User: The target is the Gamma-butyrobetaine hydroxylase-like N-terminal domain-containing protein from Ignavibacteria.

Target sequence: MKPTKITTSRNQQMEIKWEDNSVSGISFETLRKYCPCATCDEEREKQTDTYIPLFMLDQVSLDSIVPVGNYGITLTWKDGHSTGIYEYPYLLNLTEKWL

Starting minibinder: GPATKAELEEMFVNVDAEIKQLMAQTGLEDPELKRKYRTALMEAALVAGSPELFRRTKRILERTAAKNPKLAKVLEKVGKSPKFQALAEAVRQQ

A model of the two together, with the target as the first chain:
Amino acid sequence: MKPTKITTSRNQQMEIKWEDNSVSGISFETLRKYCPCATCDEEREKQTDTYIPLFMLDQVSLDSIVPVGNYGITLTWKDGHSTGIYEYPYLLNLTEKWL
Amino acid sequence: GPATKAELEEMFVNVDAEIKQLMAQTGLEDPELKRKYRTALMEAALVAGSPELFRRTKRILERTAAKNPKLAKVLEKVGKSPKFQALAEAVRQQ
């Protein structure tokens, strides 16, 4: 299932409208915590299941959202982090975990 | 000129399909490791325009491959792949 619209809100959330007209929200903090890039994934593997990251504000402030192929998006954060490929099924899974 | 958005999307799909095929041929049984390695390989192409990010991603791929000979073979084949090289070059041109 693919998005038809992706927007951001003042409450530091990403809003996704999907092809079936459903709407999902994901916080920037959740997107950053579960960034799928190799660096972030390696860091998460070093942590326990109870790990709660303490993010600085610029780490959870988005600079841009860029589509990649027909599969997903990449995010650029204001701290310069810009690497993960958030595939659309991955994004959907993140929304379902937090509902 | 630089590749269009549609051309990049097609190149991405073709490289991802090639990597999926190479991963399937390895006989590696850990599905999470397979997913993580495939996405890291695709990430390397997409960060090709940043030498620092490319080197960091490549180092992680190499560390993982050092622990797993099946992944080392995948890394070698992807590094020589004309499709992968073309995608990385197209990203650098953006």

All structures and binding outcomes here are predicted by computation rather than measured. What does the first trial, E9R in binder helix 1, do?

Model: It underperforms the start in silico and is dropped. Binder E9 rests against target G69, whereas the R9 variant has no reliably predicted binding position. A long, positive side chain may fit poorly beside this loop.

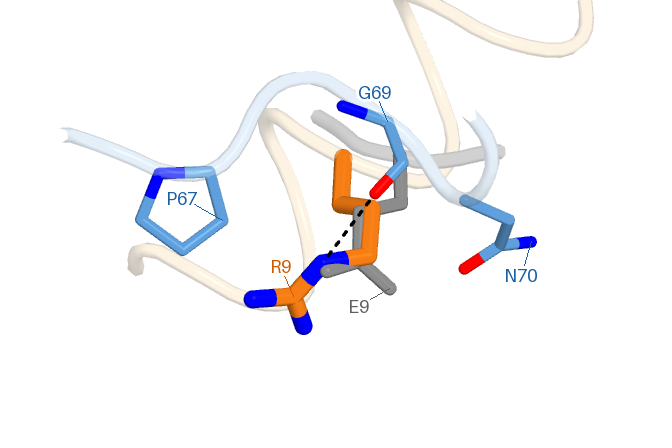
E9R near target P67, G69 and N70, with the old side chain gray, the new one orange and target residues blue. The close-ups each come from a single predicted structure, whose polar contacts are dashed; the description keeps to bonds found in a majority of the models.

User: What about T64R, in helix 3?

Model: It outperforms the start by a wide margin in silico and becomes the best design so far. Binder T64 makes no lasting contact, but R64 forms salt bridges with target D41 and E45. Arginine apparently has the reach and charge to engage both acids, one helical turn apart.

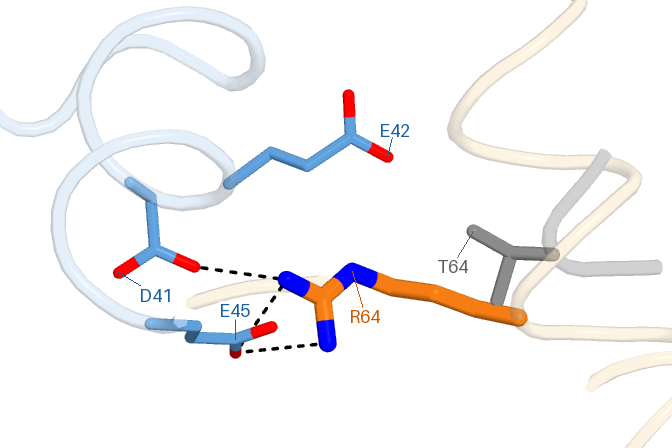
T64R beside target D41, E42 and E45.

User: And E43K, in helix 2?

Model: In silico, it greatly underperforms the best design so far, so E43 stays. The binder's glutamate touches target C37 and T83 and hydrogen-bonds to the A38 backbone. With lysine, the binder's placement becomes uncertain, perhaps because its charged amine cannot accept that bond.

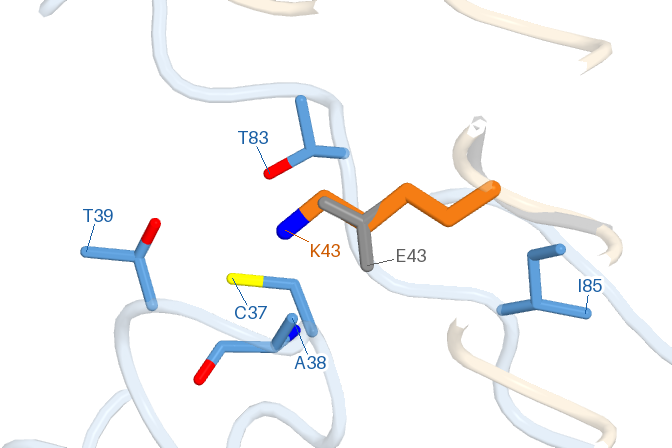
E43K overlaid on the earlier pose, with target C37, A38 and T83.

User: How does R38Y, also in helix 2, fare?

Model: It underperforms heavily in silico and is discarded. Binder R38 forms a salt bridge with target E87, which neutral tyrosine cannot reproduce. That loss, or the ring's bulk, may explain why no dependable complex is predicted.

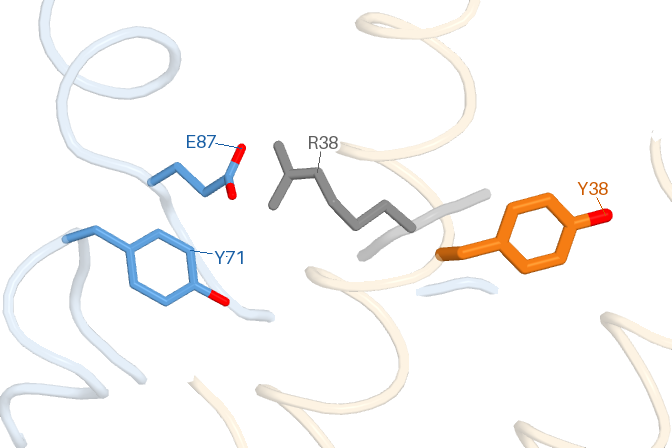
R38Y overlaid on the earlier pose, with target Y71 and E87.

User: What happens with R63A, in helix 3?

Model: It roughly matches the best design so far in silico, and R63 is retained. Alanine gives up the binder's salt bridge to target E42 and makes no stable contact of its own, suggesting that this pairing contributes little.

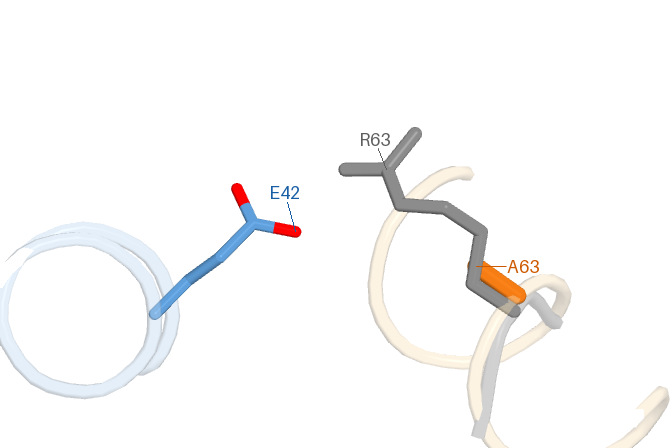
R63A beside target E42.

User: Back in helix 1, what does E9D do?

Model: This mutation outperforms the best design so far in silico and is carried forward. In the design carrying R64, binder E9 has no persistent contact, while D9 sits against target G69 and hydrogen-bonds to its backbone. Binder K5 also gains a hydrogen bond to the target's P67 backbone, though binder F12 loses touch with G69. The shorter acid seems to suit this loop's exposed backbone.

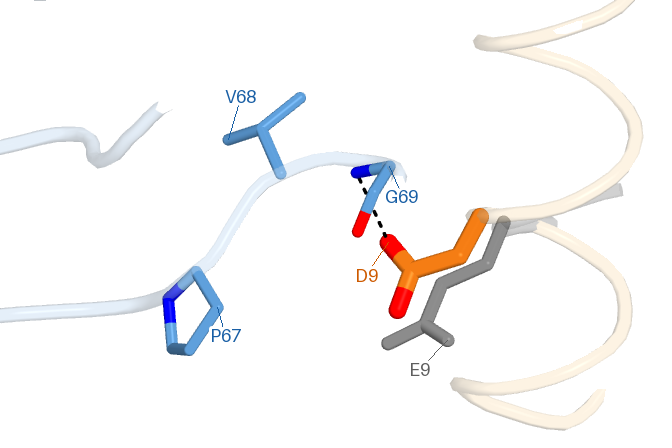
E9D with target P67, V68 and G69.

User: And D16V, further along helix 1?

Model: The result is about level in silico, so D16 stays. Both residues lie against target Y71. Valine removes a negative charge near target E87, and binder T39 gains contact with target P36, but together these appear insufficient to help.

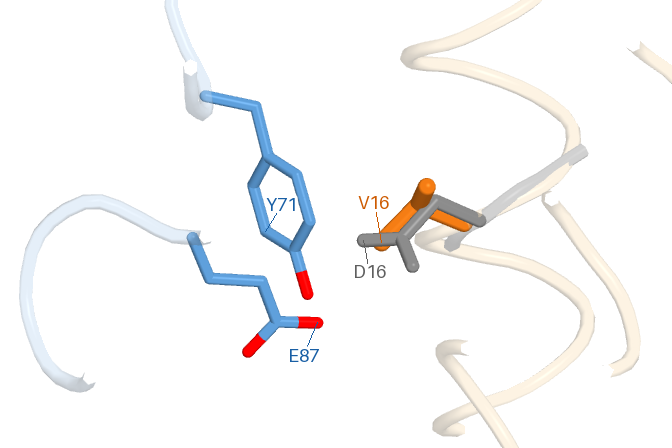
D16V with target Y71 and E87.

User: What about E43S?

Model: It underperforms sharply in silico and is set aside. The binder has no convincing docked position. Serine can hydrogen-bond, but is probably too short to replace glutamate against target C37, A38 and T83.

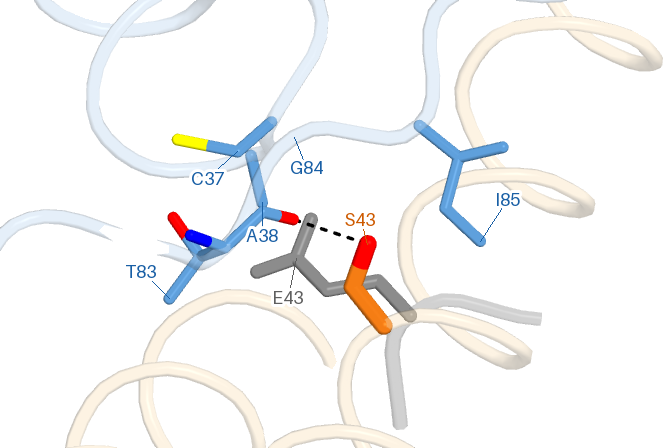
E43S among target C37, A38, T83 and I85.

User: And E43N?

Model: Asparagine also greatly underperforms in silico, again leaving the placement unresolved, and E43 remains. A shorter, neutral amide seems a poor substitute for glutamate at the target's A38 backbone.

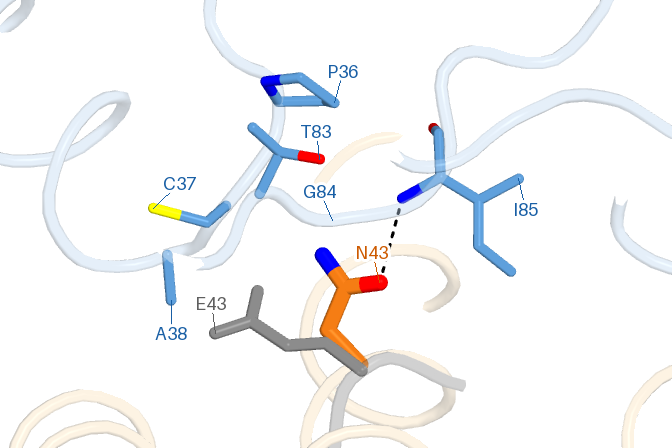
E43N among target P36, C37, A38 and T83.

User: How does V13N, in helix 1, compare?

Model: It is on a par with the best design so far in silico and is not kept. Binder V13 touches target G69, N70 and Y71. N13 loses the Y71 contact but adds a hydrogen bond to the N70 backbone, plausibly an even trade.

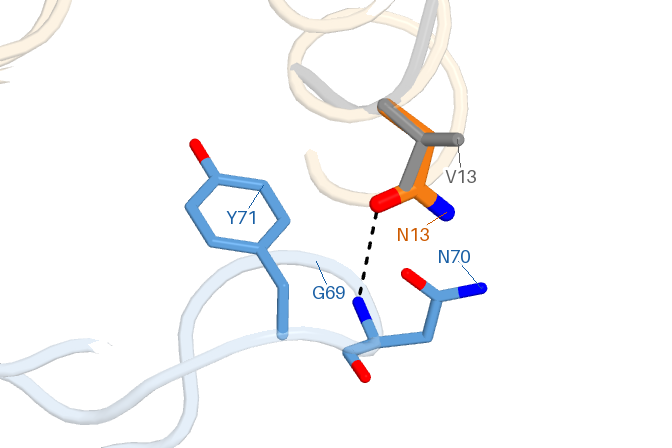
V13N beside target G69, N70 and Y71.

User: What does D16H do?

Model: In silico it outperforms the best design so far and takes its place. Binder H16 still lies against target Y71, and a hydrogen bond to target E87 replaces the close approach of two acids. Binder T39 also meets target P36. Valine removes the charge and gains that P36 contact too, without benefit, so the hydrogen bond is the likelier cause.

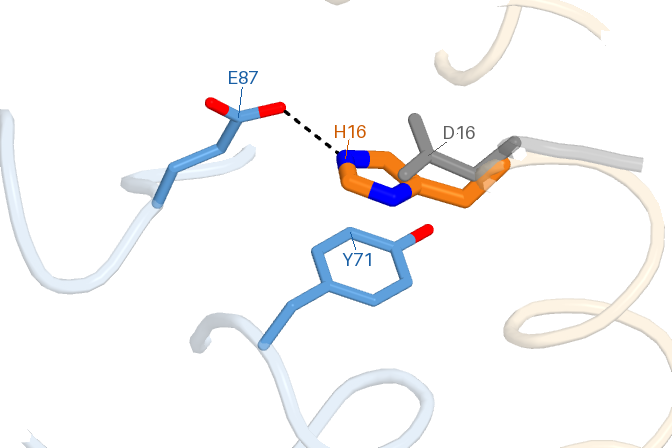
D16H with target Y71 and E87.

User: And H16R at that same position?

Model: It underperforms by a large margin in silico, so H16 stays. Binder R16 holds neither target Y71 nor E87, the binder shifts, and its V13 loses contact with target N70. Although arginine's charge complements E87, it may be too long for this spot.

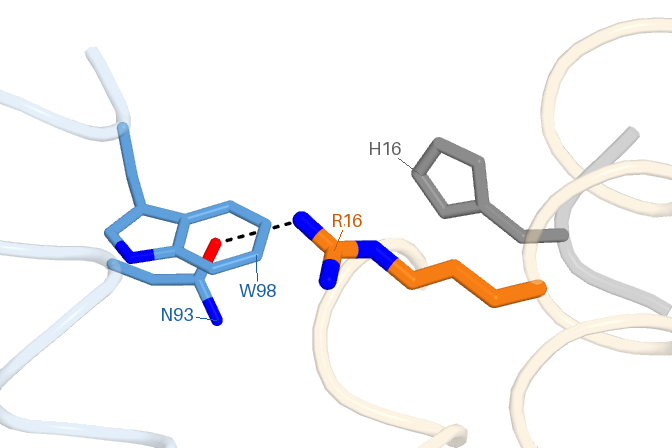
H16R with the old binder overlaid on the new pose, showing target N93 and W98.

User: What about E43F?

Model: This variant severely underperforms in silico and is dropped. No trustworthy binding arrangement emerges. Phenylalanine's ring cannot make glutamate's hydrogen bond to the target's A38 backbone, and it may crowd C37 and T83.

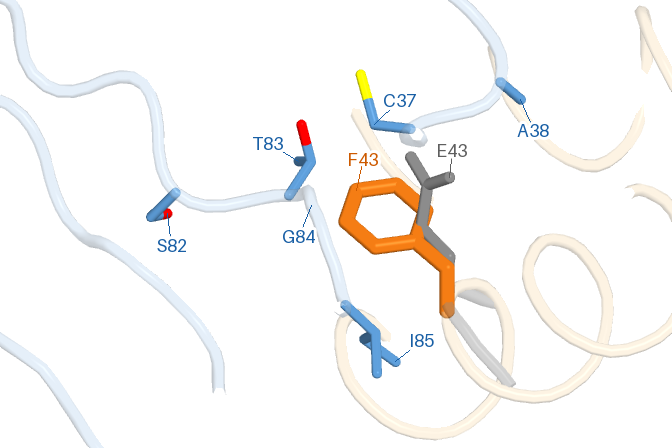
E43F overlaid on the earlier pose, with target C37, A38 and T83.

User: How does L53S, in helix 3, turn out?

Model: Little changes in silico, and L53 is kept. The binder's leucine leans on target T83, while serine makes no consistent contact, so this bit of packing looks dispensable.

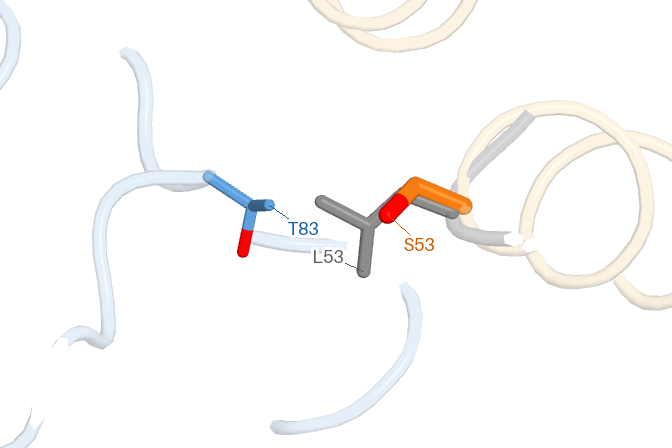
L53S beside target T83.

User: And R38K?

Model: It essentially ties with the best design so far in silico, leaving R38 in place. Lysine preserves the salt bridge to target E87, and binder H16 gains packing against that residue. Taken with the tyrosine result, this suggests that a flexible, positive side chain is what counts.

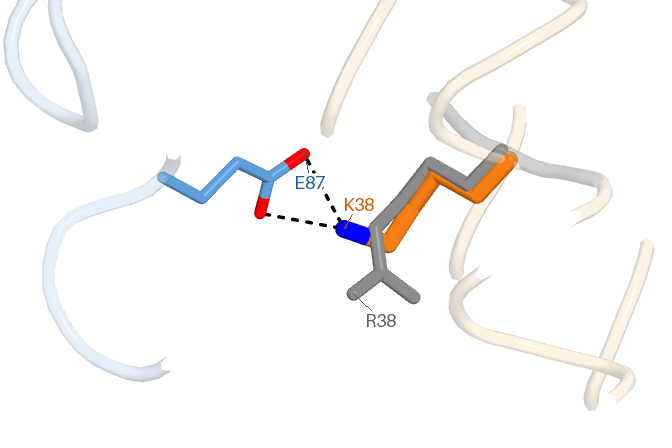
R38K beside target E87.

User: What does K36R, in helix 2, do?

Model: It performs comparably in silico, so K36 stays. Either binder residue lies against target D41 and forms salt bridges with D41 and E45, which probably makes them interchangeable.

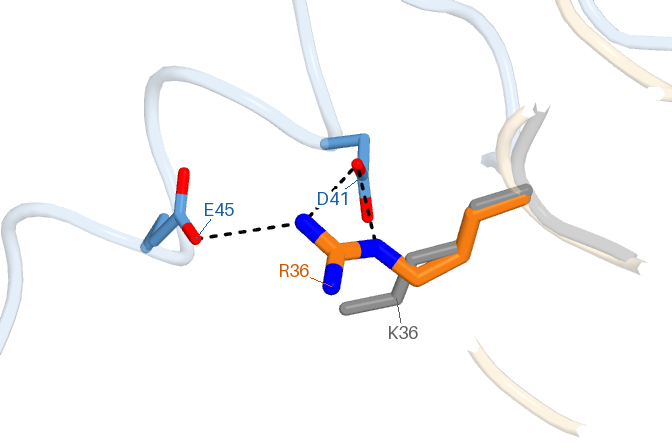
K36R with target D41 and E45.

User: And R56K, in helix 3?

Model: There is no real difference in silico, and the mutation is not adopted. Binder R56 only grazes target T39. K56 settles against it more fully, apparently to little effect.

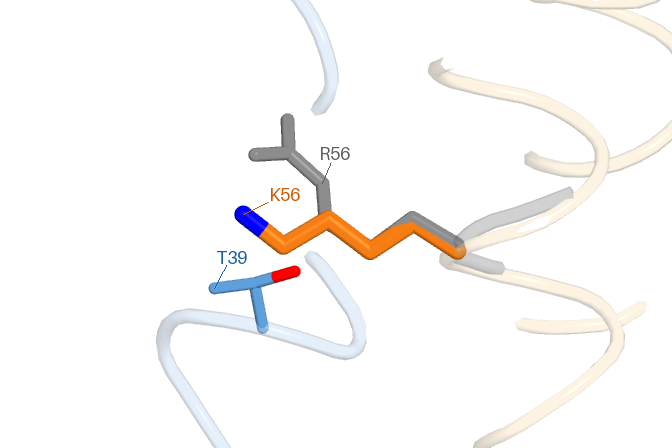
R56K beside target T39.

User: Which design is best overall?

Model: The one combining E9D, D16H and T64R, which far outperforms the start in silico and has a confidently predicted interface.

Final sequence: GPATKAELDEMFVNVHAEIKQLMAQTGLEDPELKRKYRTALMEAALVAGSPELFRRTKRILERRAAKNPKLAKVLEKVGKSPKFQALAEAVRQQ

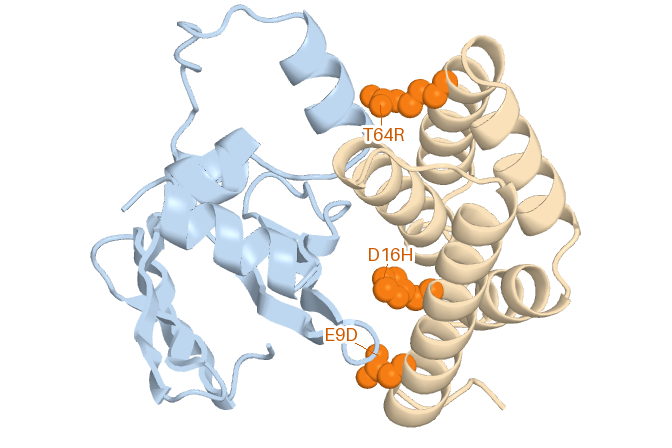
The final complex, with the target pale blue, the binder pale orange and side chains that differ from the start as orange spheres.

User: What does this target want from a binder?

Model: The predictions favor glutamate at binder position 43, touching target C37 and T83 and hydrogen-bonded to the A38 backbone. They also favor positive side chains facing the target's acids: arginine at binder position 64 and lysine or arginine at 36 for D41 and E45, and either at 38 for E87. In binder helix 1, they prefer aspartate at 9 for the target's G69 backbone and histidine at 16 for its Y71 and E87.

Binder F12, L46 and I60 supply nonpolar packing in the model, though no trial tests them. Binder positions 13, 53, 56 and 63 each tolerate the one substitution tried. For predicted binding, avoid replacing binder E43, putting tyrosine at 38, or placing arginine at 9 or 16: positive charge seems to help only where the side chain also fits.